Client: The target is a polymerase nucleotidyl transferase domain-containing protein from Bacteroidales, possibly just one domain of it. Its sequence is: MKRPQIVEQIRKALAQVAPDAQAILYGSEARGEARPDSDIDLLILVDGNKLTVNEEDRIITPLYDIEIETGVQINARVLLKKIWENRPFQTPFIFNVMKEGIVL

My starting minibinder, 92 residues long, is: GYEAIKEEFRELLEKESRRFDRRMDRYEEAGKLKDNLDRIVFNILKTLNEIFIDMLYKVKYKFGDPEVIEDLKEIYIDFVEEMLEFVLKRIR

The predicted pose of the binder on its target:
Amino acid sequence: MKRPQIVEQIRKALAQVAPDAQAILYGSEARGEARPDSDIDLLILVDGNKLTVNEEDRIITPLYDIEIETGVQINARVLLKKIWENRPFQTPFIFNVMKEGIVL
Amino acid sequence: GYEAIKEEFRELLEKESRRFDRRMDRYEEAGKLKDNLDRIVFNILKTLNEIFIDMLYKVKYKFGDPEVIEDLKEIYIDFVEEMLEFVLKRIR
């Protein structure tokens, strides 16, 4: 992990807005290959049976403030945990998260 | 079915467009939109491409037939063109 201070800011922000969510870091930061201008790739898994656009926005919006402050873009995807655990097919996205993901 | 997949794809793209608008609003409120616009546009294009690729894998899995792929490509191209036009209007 090349930028642990930014990752810690992300962890703290998520603990406030989605304390029950599981955050998984993936991509170059998870591999230890991040450059100073690399994005931070993040998968956020939330409990429940339904995920509204408003709930996603509430979770994502504090991350925009972090990226503005730090100059590092944060690419966050929010998914239902049950959908992630019951995925019916493999994609490059799923493969990368499973191969290199770090639970925050 | 086939029309349901296309509608699902449109909904995913629209959701990302809404997030993109909100992201730009936050940067503009901070007085940082113009200095970061190229990175924000690159980021949304990366995200849309990932959604498109995920959808192509889903179509291949569900149908085993690539005929719908041309329809998805058309939807994707039209959406990206429209989004970029909105970006150009916003920076005027």

What is the site like?

Consultant: It is largely acidic. Binder helix 1 lies along a target helix bearing E56, D57, D65 and E67, with Y64 and I68 offering nonpolar surface. Binder helix 2 crosses target Q73, N75, D39, D41 and R77 to reach the loop around F89 and P92. All structures and binding effects here are computed predictions, with no experimental measurement behind them.

Client: Estimate whether N43→S + Y57→D improves, impairs or maintains binding.

Consultant: It likely impairs it, by prediction, so the starting design stays. On helix 2, serine keeps the asparagine's hydrogen bond to target N75. Tyrosine 57 rests against target T91 and P92, which aspartate hardly reaches. Losing that ring is the plausible cost, though the two mutations aren't separated.

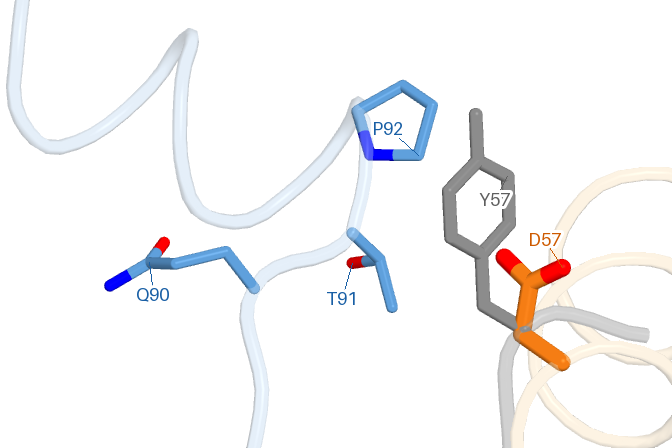
Y57→D beside target Q90, T91 and P92, with the old side chain gray, the new one orange and target residues blue. Here and below, any dashes link polar atoms that lie close in one sampled model; the discussion ignores those that don't recur across predictions.

Client: Judge the R26→Q + I40→V variant: does binding drop?

Consultant: No, predicted binding holds about steady, and neither mutation is kept. On helix 1, glutamine trades the salt bridge with target D65 for hydrogen bonds to D65 and the T61 backbone, still touching Y64. Position 40 only grazes target Q73 either way.

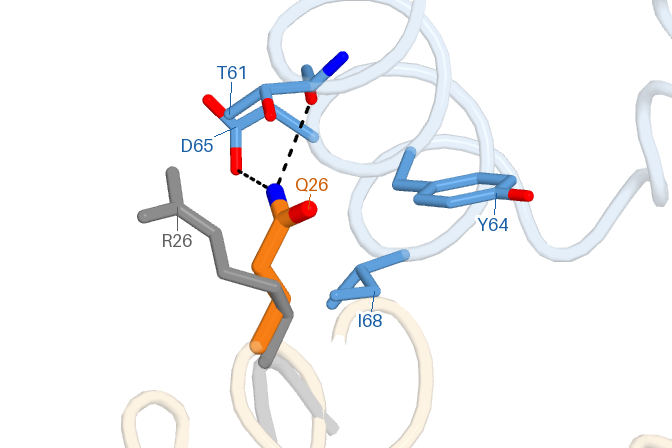
R26→Q beside target T61, Y64, D65 and I68.

Client: Does R18→D + Y27→K leave binding unchanged?

Consultant: Yes, roughly unchanged in the model, so the start stands. Aspartate 18 gives up contact with target V53 and D57, but binder R19 picks up the D57 salt bridge. Lysine 27 leaves target I68, pairs with E67 and hydrogen-bonds to Q73. Gains and losses may cancel.

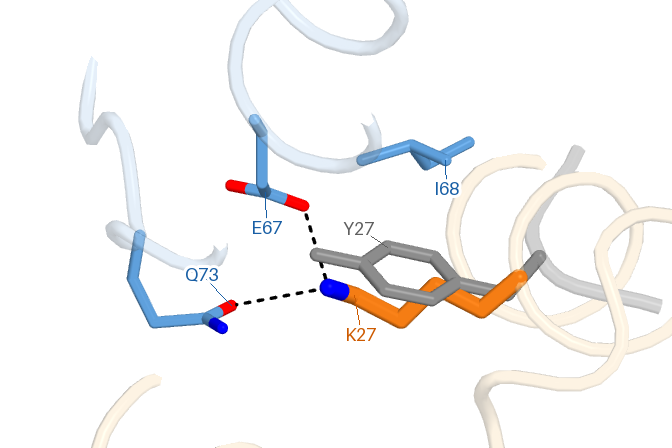
Y27→K beside target E67, I68 and Q73.

Client: What is your estimate for R19→E + K46→M?

Consultant: Predicted binding is impaired, and the pair is dropped. Arginine 19 forms a salt bridge with target E56, whereas glutamate puts a like charge there. Methionine 46 loses the lysine's bridges to target D39 and D41. Both remove positive charge facing acids, so either could be responsible.

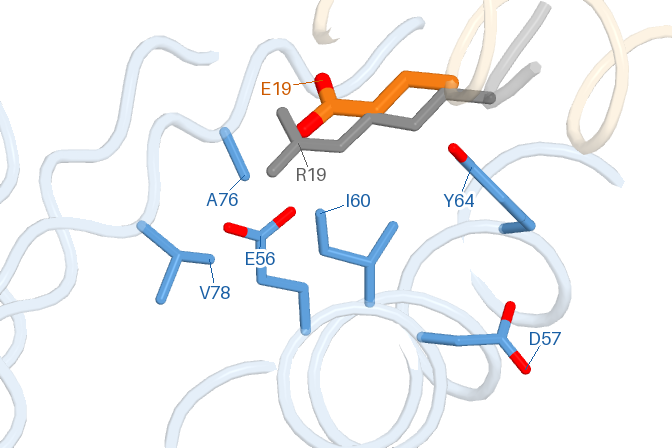
R19→E among target E56, D57, I60 and Y64.

Client: Does binding drop with K15→Y + D54→S?

Consultant: Yes, it is predicted to drop, so neither stays. Tyrosine 15 touches target E56 without the lysine's salt bridge. Serine 54 loses the bridge to target R77 and the hydrogen bond to T91, and nearby helix 2 packing thins. The blame can't be assigned to one mutation.

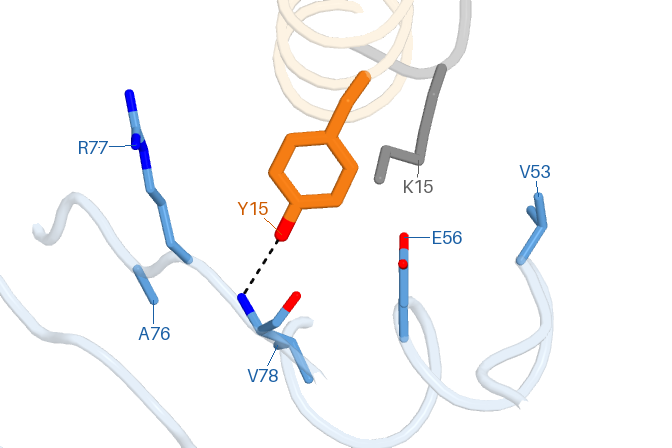
K15→Y near target V53, E56 and V78.

Client: Does R22→K + R23→K leave binding unchanged?

Consultant: No, computed binding goes up, making this the best design so far. The lysines keep the salt bridges, 22 to target D57 and 23 to target E67. Position 23 moves its hydrogen bond from the target's I74 backbone to Q73, and binder R19 gains a bridge to target D57. These small shifts don't clearly explain the gain.

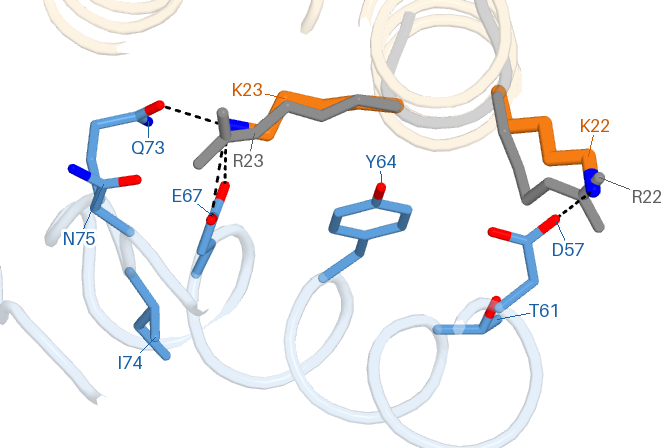
R22→K + R23→K with target D57, Y64, E67, Q73 and I74.

Client: Building on that, would K23→R + D54→Y improve, impair or maintain binding?

Consultant: It is expected to maintain it, and isn't adopted. Arginine 23 keeps target Y64 and E67 while hydrogen-bonding to I74 and N75 instead of Q73. Tyrosine 54 exchanges the bridge to target R77 for packing against F89 and T91, which may compensate.

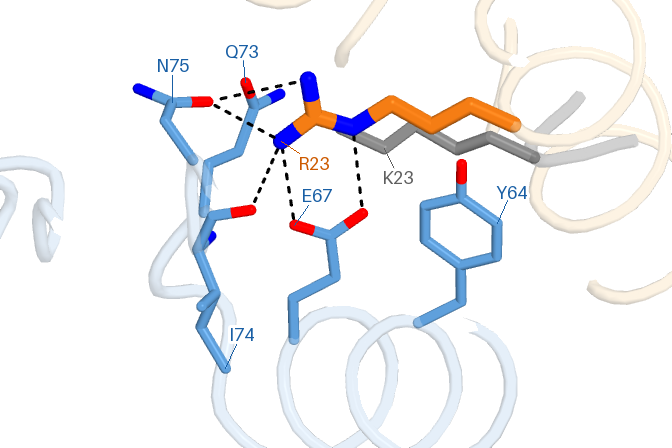
K23→R with target Y64, E67, Q73, I74 and N75.

Client: Judge R19→D + R26→N: does binding drop?

Consultant: Yes, modelled binding drops, so both arginines stay. Aspartate 19 sets a negative charge beside target E56 and D57, where arginine bridges both. Asparagine 26 touches target Y64 but loses the D65 bridge. Repulsion at position 19 would fit the earlier glutamate variant too.

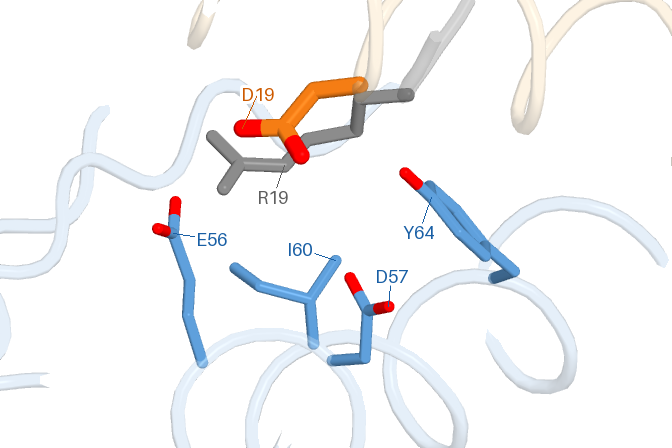
R19→D among target E56, D57, I60 and Y64.

Client: Is binding unchanged by K15→R + I40→R?

Consultant: Yes, the prediction is about the same, and neither is retained. Arginine 15 keeps the bridge to target E56 and adds hydrogen bonds to the L51 and T52 backbone, but binder R19 loses its bridge to target D57. Position 40 remains on the fringe.

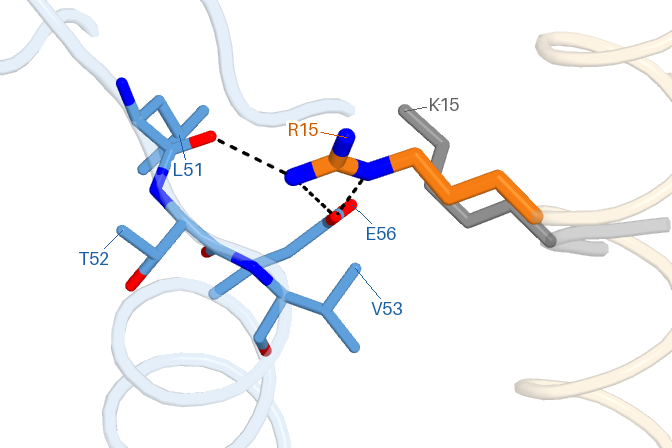
K15→R beside target L51, T52, V53 and E56.

Client: Estimate the effect of R26→Y + A30→K.

Consultant: Predicted binding improves, and this becomes the best design so far. In place of arginine's salt bridge to target D65, tyrosine lies across T61, Y64, D65 and I68 and hydrogen-bonds to D65. A broad ring with a polar tip seems to suit this mixed surface. Position 30 touches target I68 before and after, and may also contribute.

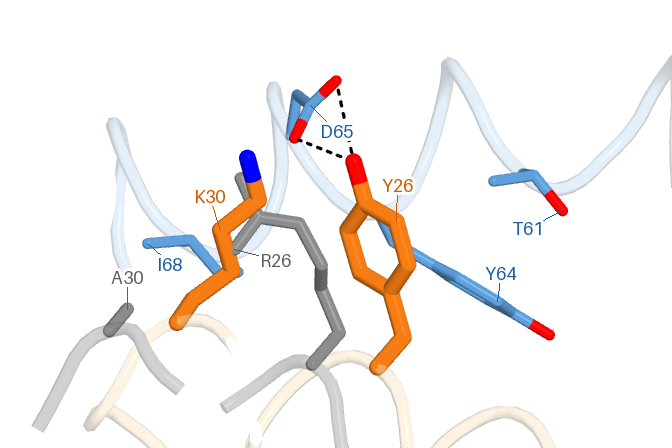
R26→Y + A30→K along target T61, Y64, D65 and I68.

Client: From there, does N43→V + D54→I make binding drop?

Consultant: No, it holds steady in the model, and the pair is set aside. Valine 43 swaps a hydrogen bond to target D39 for packing against D39 and N75. Isoleucine 54 loses the polar links to target R77 and T91, while binder Y57 and Y61 gain loop contacts that perhaps offset this.

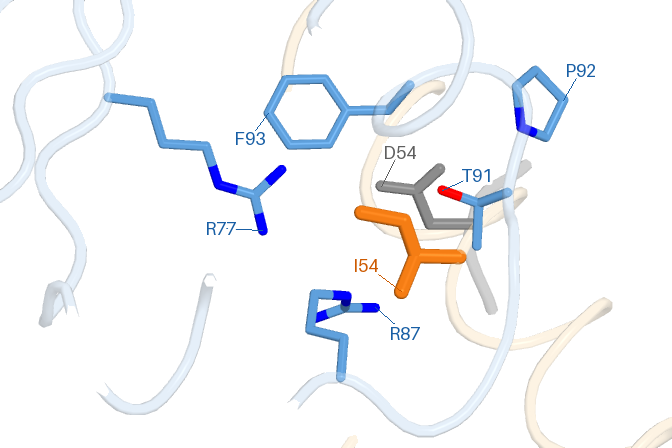
D54→I near target R77, R87, T91 and F93.

Client: Does K23→L + D54→E leave binding unchanged?

Consultant: No, predicted binding goes down sharply, and the variant is discarded. Leucine 23 still touches target Y64 but forfeits the E67 salt bridge and Q73 hydrogen bond. Glutamate 54 preserves the bridge to target R77, though not the T91 hydrogen bond, so position 23 is the stronger suspect.

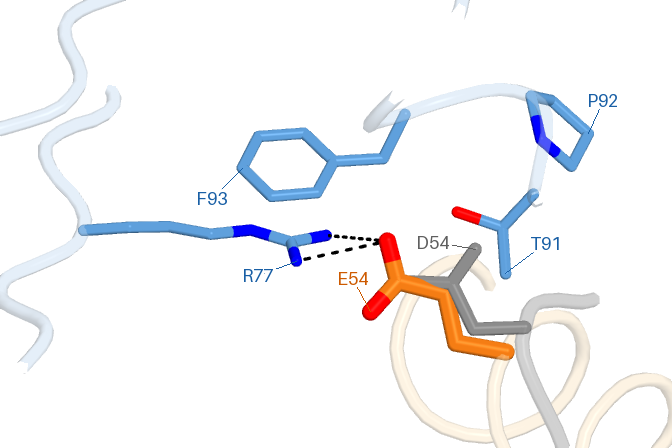
D54→E near target R77, T91, P92 and F93.

Client: Would R39→K + P66→K improve, impair or maintain binding?

Consultant: It likely maintains it, according to the model, so nothing changes. Lysine 39 touches target Q73 as arginine does and adds a hydrogen bond to the G71 backbone. Position 66, on helix 3, has no lasting contact in either form.

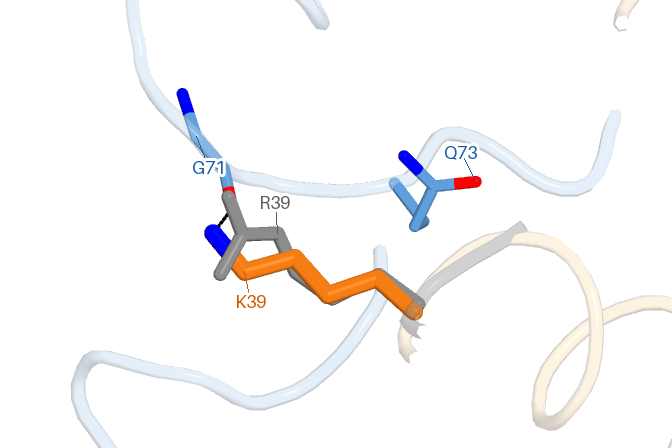
R39→K beside target G71 and Q73.

Client: Judge K15→P + Y26→V: does binding drop?

Consultant: Yes, computed binding drops, and neither is kept. Proline 15 loses the bridge to target E56 and may disturb helix 1, since it lacks a backbone amide hydrogen. Valine 26 retains only target Y64 from the tyrosine's patch. Both could matter.

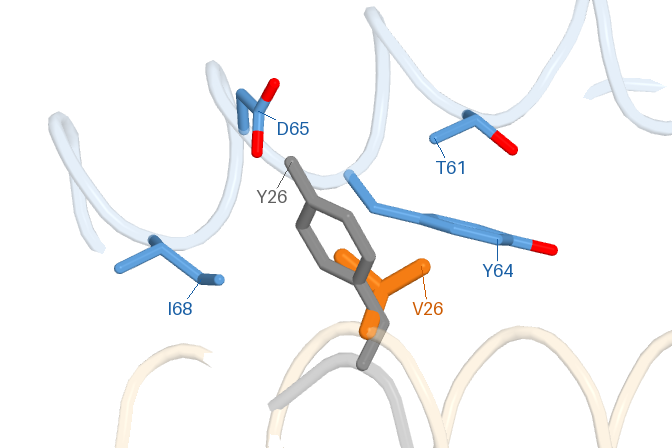
Y26→V facing target T61, Y64, D65 and I68.

Client: Does binding stay the same with Y26→S + R39→H?

Consultant: No, it is predicted to go down, so the variant is dropped. Histidine 39 preserves contact with target Q73, but serine 26 reaches only target Y64, giving up T61, D65 and I68. That again suggests the ring's coverage matters.

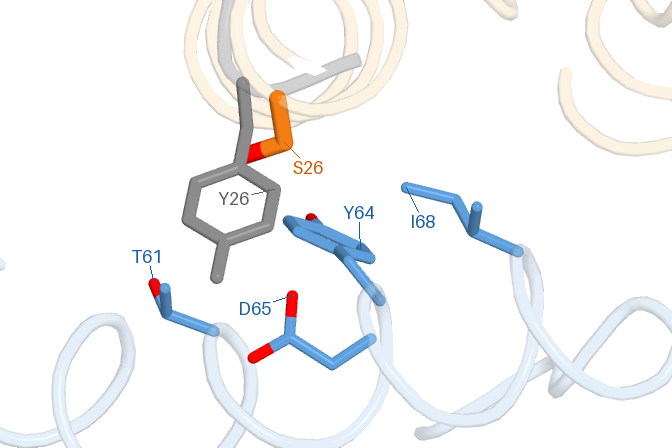
Y26→S facing target T61, Y64, D65 and I68.

Client: What do you estimate for K23→S + K32→I?

Consultant: Predicted binding is greatly impaired, and both lysines stay. Isoleucine 32 still meets target I68. Serine 23 keeps target Y64 but loses E67 and Q73, just as leucine does, which points to a need for a long, positive side chain there.

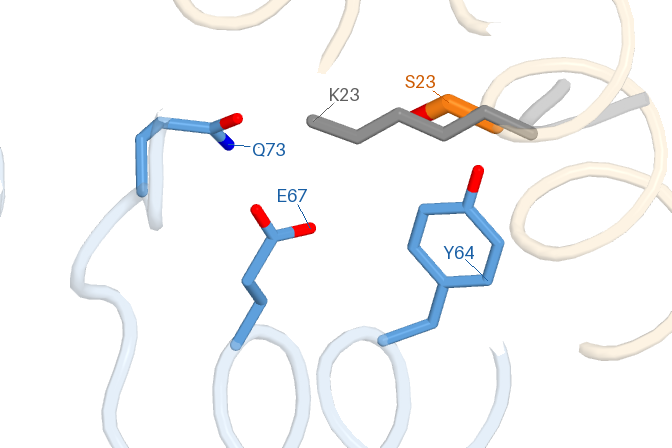
K23→S with target Y64, E67 and Q73.

Client: Does binding drop for R39→K + K58→I?

Consultant: No, modelled binding holds about level, and the pair isn't carried forward. Lysine 39 again adds the hydrogen bond to target G71. Isoleucine 58 keeps target F89 and adds T91, while binder D54 trades its bridge to target R77 for contact with F93.

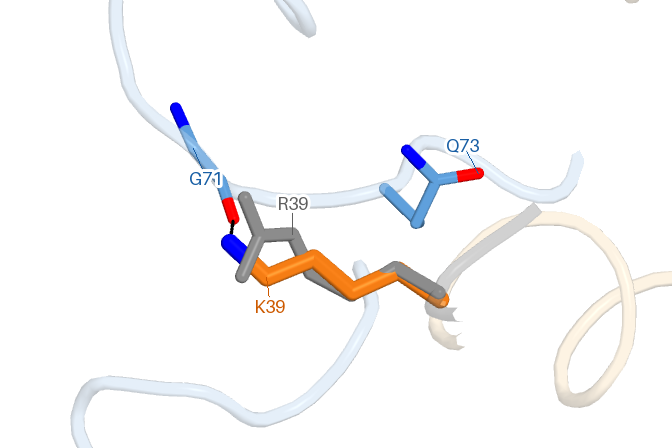
R39→K next to target G71 and Q73.

Client: Does K15→W + R19→L leave binding unchanged?

Consultant: No, predicted binding goes up, giving a new best design so far. Both old residues form salt bridges with target E56. Tryptophan instead hydrogen-bonds to it and covers target L51, T52 and V53, while leucine leaves target I60 to settle against V53, E56 and D57. Added packing apparently outweighs the lost charge pairs, though neither mutation can be credited alone.

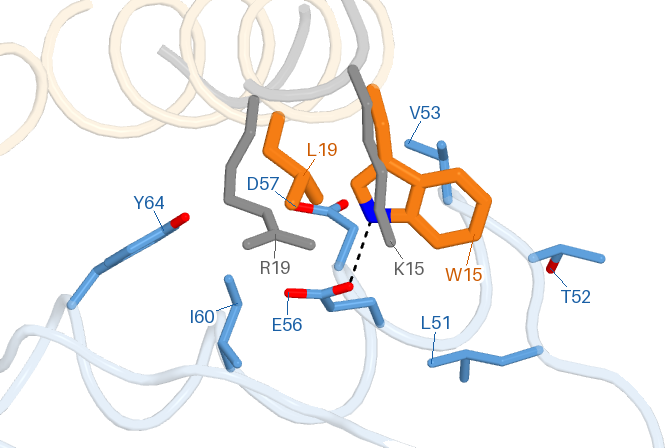
K15→W + R19→L with target L51, T52, V53, E56 and D57.

Client: Which design is best overall?

Consultant: That one, carrying K15→W + R19→L + R22→K + R23→K + R26→Y + A30→K, all on helix 1. It is predicted to bind far better than the start, with a confidently modelled interface. Its sequence is: GYEAIKEEFRELLEWESRLFDKKMDYYEEKGKLKDNLDRIVFNILKTLNEIFIDMLYKVKYKFGDPEVIEDLKEIYIDFVEEMLEFVLKRIR

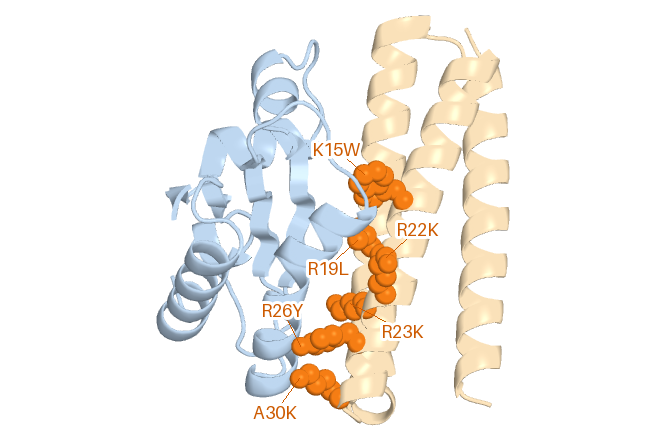
The final complex, with the target pale blue, the binder pale orange and side chains that differ from the start as orange spheres.

Client: So what does this target want from a binder?

Consultant: Since mutations come in pairs, lessons about single positions are inferences. The predictions most clearly favor lysine or arginine at binder position 23, lying on target Y64 and pairing with E67. They favor tyrosine at 26 across target T61, Y64 and D65, and tryptophan at 15 together with leucine at 19 around target V53. Lysines at 22 and 30 accompany the gains.

On helix 2, the favored design keeps K46 against target D39 and D41, and Y57 against target P92. Binder positions 39, 40 and 58 tolerate some change, and 54 can take tyrosine or isoleucine, so its salt bridge appears dispensable.

The predictions favor avoiding acids at 19, proline at 15, small replacements for the tyrosines at 26 and 57 and, above all, an uncharged side chain at 23.